# A minibinder against a carboxypeptidase regulatory-like domain

An arginine in one of the target's loops met the starting binder in several ways at once, through packing, a salt bridge and a hydrogen bond to its backbone. Beside it lay strands bearing methionine, leucine and polar side chains. The target was a carboxypeptidase regulatory-like domain-containing protein from Pirellulales, possibly a single domain of it, and the 87-residue minibinder faced it with four strands.

Target sequence: MARWLLIIAAALMAGCGGGDGAMQVTGVVTDAGGTPIPCEGGMILFQPATTGESTSGKHATGEVKPDGTFTMMTRIPGDGMQQGQYKVVLQLWKNYDKQELAVPKKYGDAATTPLEATVDGDHTHFEFKVEP

Starting binder: MKKKYKLKFLYVSDLDEKILKKIEKKLKKKSEKNPEEMFEELLKILKEFGFKIVAVNPAGEDPKGRMMIGFKEGKKYFFNVEFEEEN

Folding the sequences together gives this model.
Amino acid sequence: MARWLLIIAAALMAGCGGGDGAMQVTGVVTDAGGTPIPCEGGMILFQPATTGESTSGKHATGEVKPDGTFTMMTRIPGDGMQQGQYKVVLQLWKNYDKQELAVPKKYGDAATTPLEATVDGDHTHFEFKVEP
Amino acid sequence: MKKKYKLKFLYVSDLDEKILKKIEKKLKKKSEKNPEEMFEELLKILKEFGFKIVAVNPAGEDPKGRMMIGFKEGKKYFFNVEFEEEN
């Protein structure tokens, strides 16, 4: 059995600057074959992977459209997100009213998700291939 | 001198403006609560207006913000909210 994990691991030193280094981040969620997962859409969360007593990383989230595409925001549409290392939490809904998920529950929890992302100047578009 | 907070809708997808203003008016009466209590009041008020909240994620700096998906009458709504310290 083959499991596809799309992990982009690129570590960059945090750049200098007064701003937060906001990046315009987009992507798409598909099955292992690159086909959109049948769904009504959902939500994707980039949760800071950095841990520690003084962790101050910002969560980013995006609406995942039925065609699997998403654009990340931190507070409002268009503001992008900070560079860094993230766990990627994904909830796709086959049916919102019945609350039926379109992907396994493991993707919906930071403790169990196999998805990760490194956001930097070279990695701002992500393809996540998940096992339905 | 006590800190006061208000909850602000930063973005709400495609919701009737009249309904949004009624929700905001009810929330304004609760502005002296801490962020956790304000969020609990938001969920209660949204339920009173017929929303089922199906997803809640942190947004921005924890615990200041939330992004939520709500469902009402066959339609999905996306809510971005943030707690703002007054003065």

All structures and changes in affinity were predicted by computer, and none was measured. A script made each candidate by swapping residues in the parent sequence, the best binder up to that point.

## Phenylalanine 71 to histidine

Phe71, on the binder's third strand, packed against the target's Tyr96 and Asp97. With histidine there, predicted affinity held steady and the parent sequence was kept. His71 only grazed Asp97, but new contacts elsewhere may have compensated.

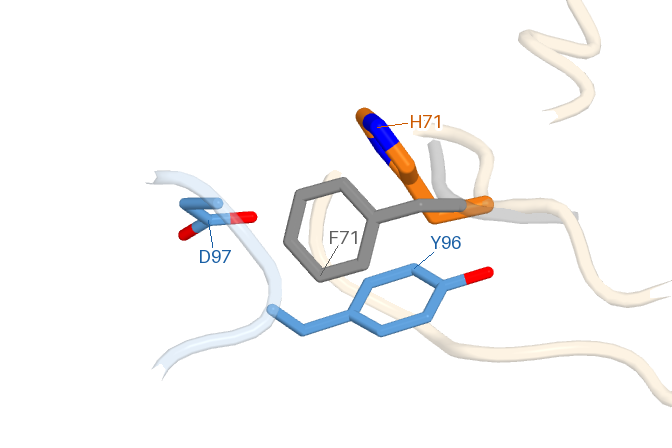
Phenylalanine 71 to histidine near Tyr96 and Asp97, with the old side chain gray, the new one orange and target residues blue. Throughout, dashed lines are the polar contacts of just the one model drawn; a bond that most other predictions lack is treated as absent in the text.

## Glutamate 32 to glycine and glycine 60 to methionine

Both swaps fell in binder loops. Glu32 had no lasting target contact, while Gly60 formed a backbone-to-backbone hydrogen bond with the target's His59. Predicted affinity increased, and this candidate became the parent sequence. Neither new residue held the target, but the pose shifted: the binder's Tyr11 reached the target's Ile76, and its Val54 made a backbone hydrogen bond to the target's Gln99. The benefit was probably indirect.

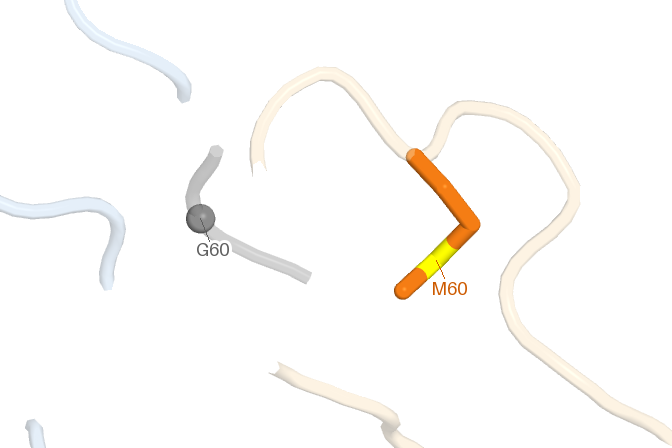
Glycine 60 to methionine, with the old binder laid onto the new pose and no target residue near enough to draw.

## Phenylalanine 9 to glycine and isoleucine 69 to phenylalanine

Phe9, on the first strand, lay against the target's Arg75, and Ile69, on the third, against its Gly42, Met43 and Tyr96. Predicted affinity decreased sharply. Gly9 lost hold of the arginine, while Phe69 additionally reached the target's Glu63 and Trp93. Either lost packing or crowding by the larger side chain could have been responsible.

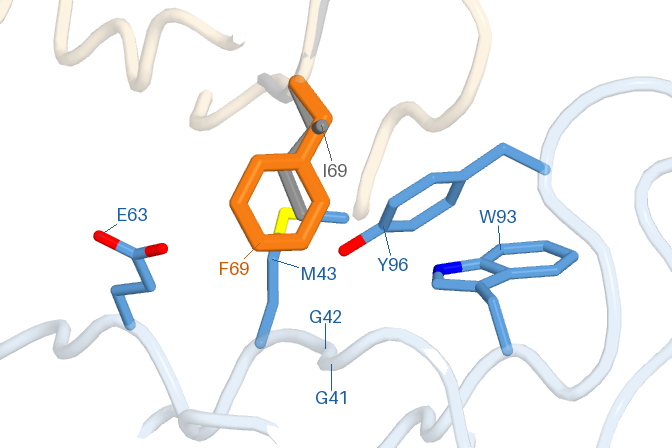
Isoleucine 69 to phenylalanine among the target's Gly42, Met43, Glu63, Trp93 and Tyr96.

## Methionine 60 to glycine

Met60 had no steady partner on the target. Restoring glycine decreased predicted affinity, so methionine stayed. Gly60 regained its bond to the target's His59, but the pose moved and the newer contacts with the target's Ile76 and Gln99 backed out or changed. In this background, methionine apparently helped by influencing how the binder sat.

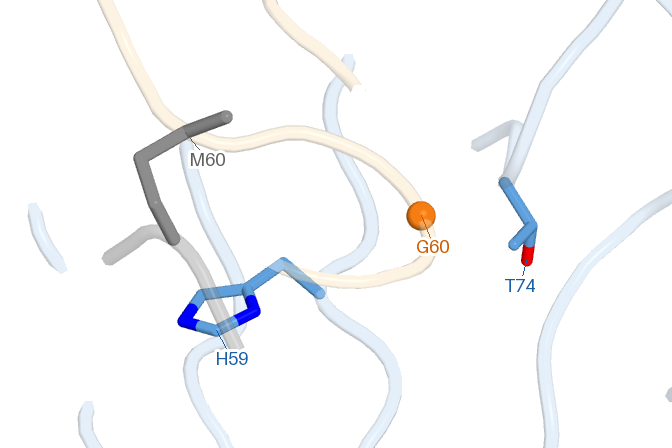
Methionine 60 to glycine near the target's His59 and Thr74, with the old binder laid onto the new pose.

## Valine 56 to histidine

Val56, on the second strand, only brushed the target's Met43 and Gln91. The swap brought an increase in predicted affinity and was carried forward. His56 touched those residues just as lightly, so its own contacts did not explain the gain. The binder's Met60 now packed on the target's Leu45, which may have contributed.

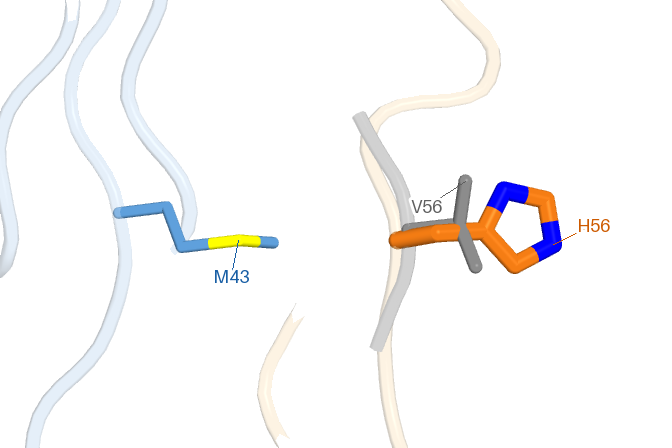
Valine 56 to histidine beside the target's Met43.

## Asparagine 80 to threonine

Asn80, on the fourth strand, hydrogen-bonded to the target's Thr61 and to the backbone of its Thr74 and Arg75. A large decrease in predicted affinity followed. Thr80 packed on the target's Met73 but kept only the bond to Arg75. An amide both donates and accepts hydrogen bonds, and threonine's shorter hydroxyl side chain probably could not span the same partners.

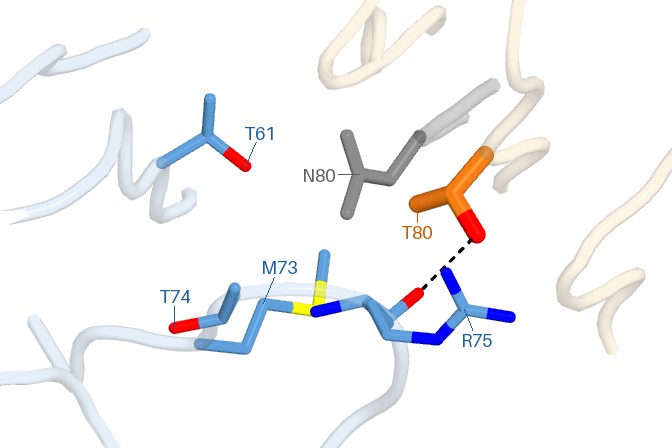
Asparagine 80 to threonine among the target's Thr61, Met73, Thr74 and Arg75.

## Methionine 67 to alanine

Met67 stretched from the third strand across the target's Met43, Ile44, Leu45 and Thr61. Predicted affinity was essentially unchanged, and the parent sequence stood. Ala67 reached only Thr61, while the binder's Asn57 picked up the target's Gln91. Methionine's broad packing seemed to be dispensable.

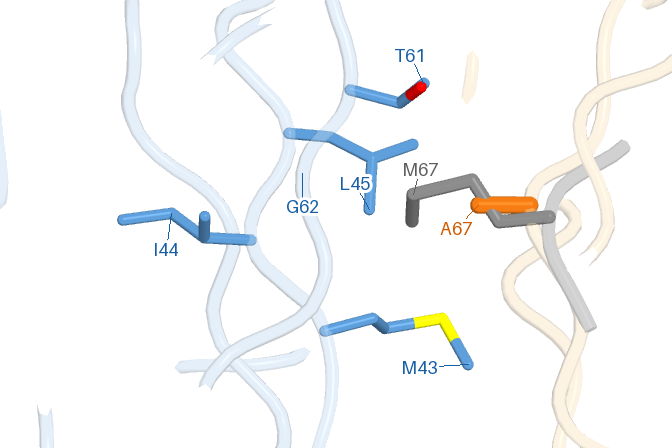
Methionine 67 to alanine facing the target's Met43, Ile44, Leu45 and Thr61.

## Tyrosine 11 to methionine and methionine 67 to tryptophan

Tyr11, on the first strand, covered the target's Met73, Ile76 and Pro77, and Met67 rested on its Met43, Ile44, Leu45 and Thr61. Together the swaps greatly decreased predicted affinity. Met11 let go of Met73, Trp67 packed only on Thr61 and Met73, and the binder's Asn80 lost its bond to Thr61. The bulky indole may have disturbed that bond, though the loss of tyrosine could also have mattered.

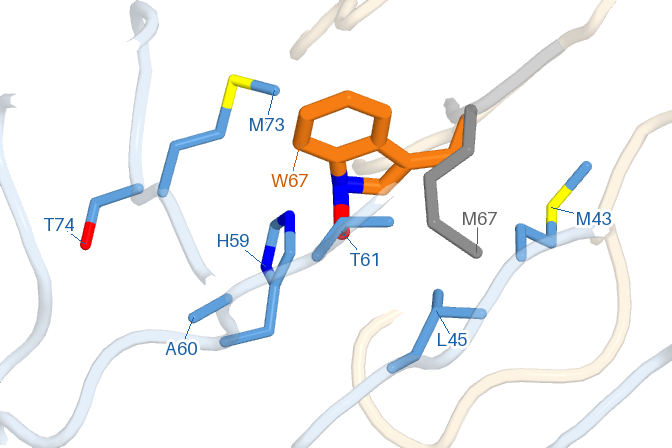
Methionine 67 to tryptophan near the target's Met43, Leu45, Thr61 and Met73.

## Methionine 60 to glycine and arginine 66 to tyrosine

Met60 now packed on the target's Leu45, whereas Arg66, on the third strand, had no regular target contact. Predicted affinity increased, and both swaps entered the parent sequence. Tyr66 also stayed clear of the target, but the backbone of Gly60 bonded to the target's Gln47. The binder's Ala59 took over Leu45, and its Asn57 engaged the target's Gln91 and the backbone of Gly108. Since glycine had earlier lowered predicted affinity, its value here probably depended on His56, Tyr66 or both.

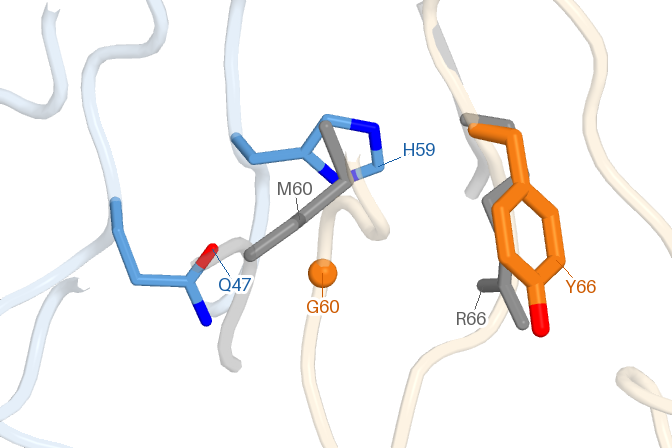
Methionine 60 to glycine and arginine 66 to tyrosine, with the target's Gln47 and His59 and the old binder laid onto the new pose.

## Lysine 76 to tryptophan

Lys76, on the fourth strand, formed a salt bridge with the target's Glu63 and a hydrogen bond to the backbone of its Glu40. Tryptophan decreased predicted affinity steeply. It kept the Glu40 bond and packed on the target's Gly41, Trp93 and Tyr96, but the salt bridge vanished. The pose also shifted, costing the binder's Phe9 and Tyr11 contacts. This acidic spot appeared to suit a slender cation better than a large neutral ring.

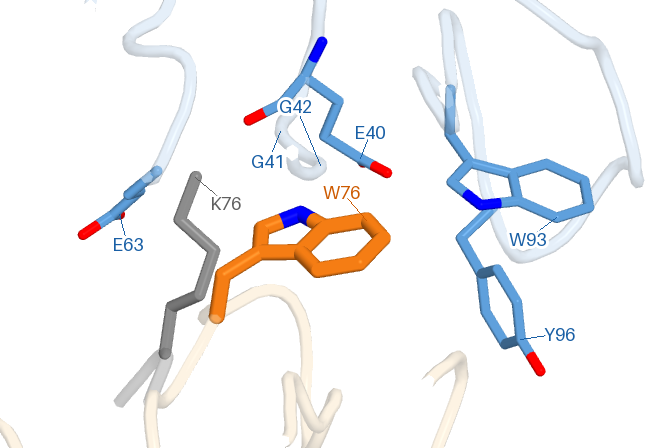
Lysine 76 to tryptophan among the target's Glu40, Glu63, Trp93 and Tyr96.

## Glycine 60 to phenylalanine and methionine 67 to proline

Gly60 held the target's Gln47 through its backbone, and Met67 spanned the target's Met43, Ile44, Leu45 and Thr61. This candidate showed a marked decrease in predicted affinity. Phe60 scarcely met Gln47, and Pro67 retained only Met43 and Thr61. Proline lacks the backbone NH that pairs strands, so it may have distorted the sheet, but the altered loop was an equally plausible cause.

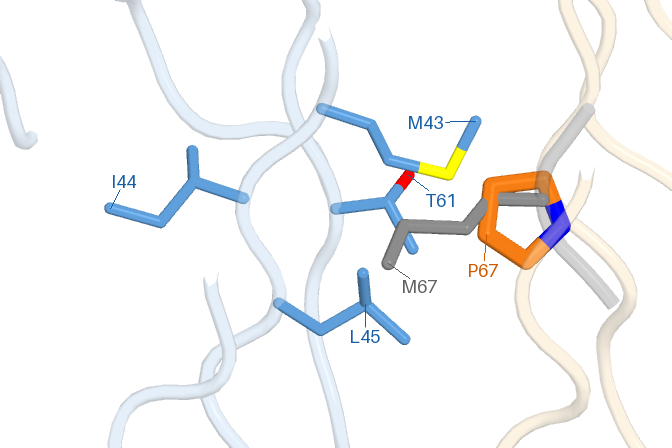
Methionine 67 to proline opposite the target's Met43, Ile44, Leu45 and Thr61.

## Aspartate 14 to glutamate and isoleucine 69 to phenylalanine

Asp14 sat in a loop with no stable target contact, while Ile69 packed on the target's Met43 and Tyr96. Predicted affinity decreased by a wide margin. Glu14 remained unengaged, and Phe69 added the target's Gly42 and Glu63, but the binder lost its bonds to the target's Gln47 and Glu40. Crowding by the ring was the likelier cause, although phenylalanine was never tested alone.

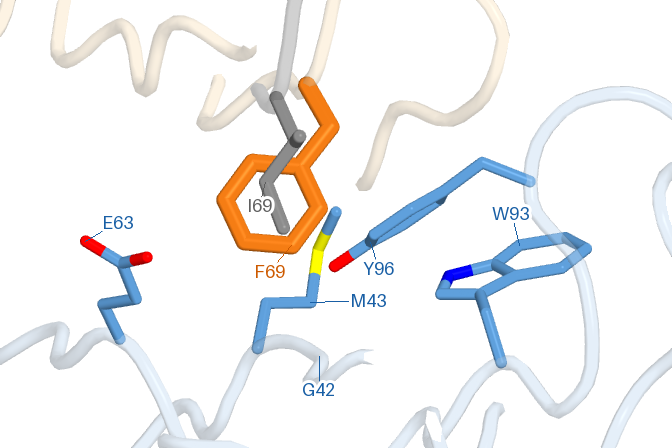
Isoleucine 69 to phenylalanine beside the target's Gly42, Met43, Glu63, Trp93 and Tyr96.

## Glycine 60 to lysine

This swap replaced the loop glycine bonded to the target's Gln47, and predicted affinity decreased. Lys60 packed on the target's His59 instead and brought its positive charge near the target's Arg75. Repulsion may have added to the cost of losing contacts with the target's Gln47, Leu45 and Gly108.

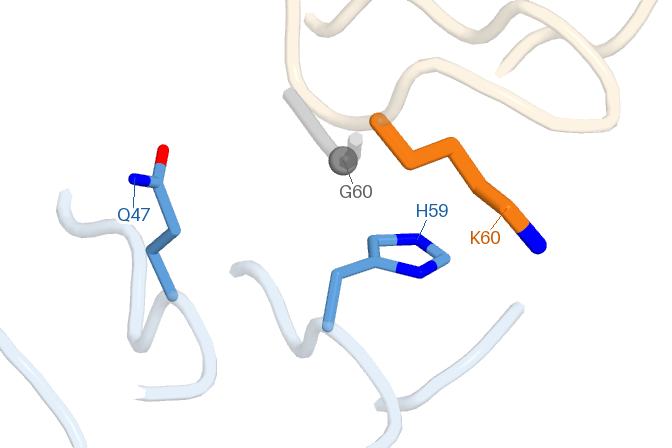
Glycine 60 to lysine near the target's Gln47 and His59.

## Isoleucine 69 to glutamine and asparagine 80 to glutamine

Ile69 lay on the target's Met43 and Tyr96, and Asn80 linked its Thr61, Thr74 and Arg75. The decrease in predicted affinity was large. Gln69 hydrogen-bonded to the target's Gln91, Trp93 and Tyr96, while the longer Gln80 lost the bond to the Arg75 backbone, and the pose shifted. The new polar contacts presumably did not make up for the altered fit, but the two swaps could not be separated.

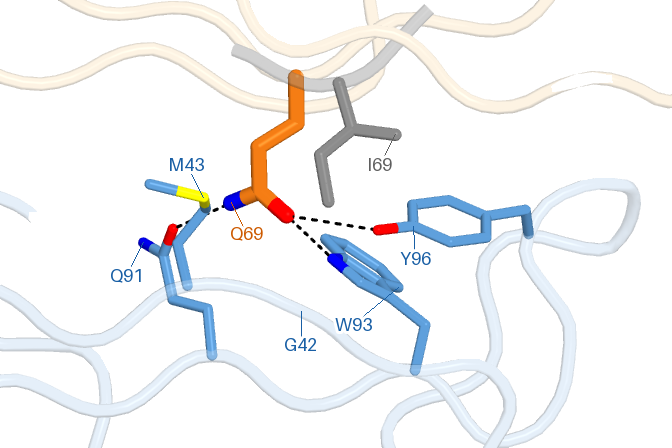
Isoleucine 69 to glutamine among the target's Met43, Gln91, Trp93 and Tyr96.

## Alanine 55 to arginine and glutamate 82 to leucine

Ala55, on the second strand, touched the target's Trp93, and Glu82, on the fourth, packed against and hydrogen-bonded to its His59. Predicted affinity decreased substantially. Arg55 extended to the target's Tyr96 and Gln99, but the binder's Val54 lost its bond to Gln99. Leu82, whose side chain cannot hydrogen-bond, hardly reached His59. Either loss could have accounted for the result.

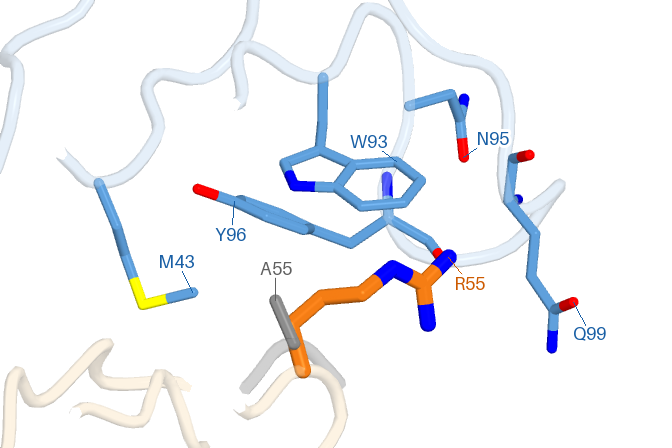
Alanine 55 to arginine near the target's Trp93, Tyr96 and Gln99.

## Glycine 60 to glutamine

Gly60 again started from its backbone bond to the target's Gln47. With glutamine, predicted affinity decreased. Gln60 packed on the target's Leu45 and His59, but the Gln47 bond went, as did the hold of the binder's Asn57 on the target's Gln91 and Gly108. A neutral residue thus fared much like lysine, suggesting that loop shape mattered more than charge.

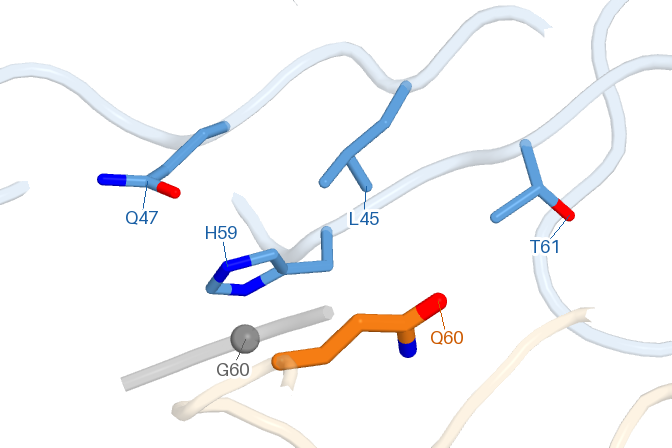
Glycine 60 to glutamine beside the target's Leu45, Gln47, His59 and Thr61.

## Phenylalanine 9 to leucine and glutamate 61 to aspartate

Phe9 rested on the target's Arg75, and Glu61, in the binder's loop, on the target's Thr51. Predicted affinity underwent a steep decrease. Leu9 still touched the arginine, though without a ring to lay against its charge. The shorter Asp61 lost Thr51, and neighboring loop contacts with the target's Leu45 and Gln47 disappeared. Either swap might have done the damage.

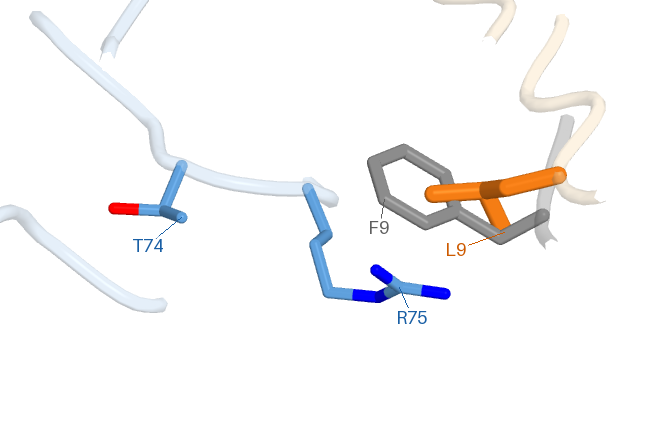
Phenylalanine 9 to leucine beside the target's Thr74 and Arg75.

## What the target favored

The best design was the ninth candidate, whose predicted affinity had increased greatly over the start and whose modelled interface was confident. It carried glutamate 32 to glycine, valine 56 to histidine and arginine 66 to tyrosine, with position 60 back at glycine. None of the three new residues gripped the target, so they probably acted through the binder's shape or pose.

Final binder: MKKKYKLKFLYVSDLDEKILKKIEKKLKKKSGKNPEEMFEELLKILKEFGFKIVAHNPAGEDPKGYMMIGFKEGKKYFFNVEFEEEN

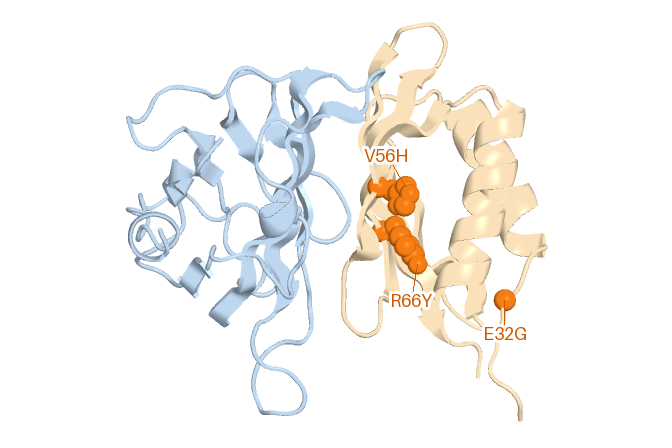
The final complex, with the target pale blue, the binder pale orange and side chains that differ from the start as orange spheres.

The predictions most clearly favored a short amide at binder position 80, bridging the target's Thr61 and the Thr74 and Arg75 backbone, and a positive side chain at 76, facing the target's Glu63. Once His56 and Tyr66 were present, they also favored glycine at 60, bonded to the target's Gln47.

Paired swaps gave weaker support to binder aromatics at 9 and 11 against the target's Arg75 loop, a medium-sized hydrophobe at 69 on its Met43 and Tyr96, a small residue at 55 by its Trp93, and glutamates at 61 and 82. The binder's Phe78 packed broadly around the target's Met43 and Met73 but went untested. Binder position 67 tolerated alanine, and 71 tolerated histidine.

The predictions argued against tryptophan at 76, threonine at 80, long side chains at 60 in the final background and, less certainly, rings at 67 or 69. Extra contacts from a larger residue repeatedly came with lower predicted affinity when existing hydrogen bonds or a salt bridge were lost.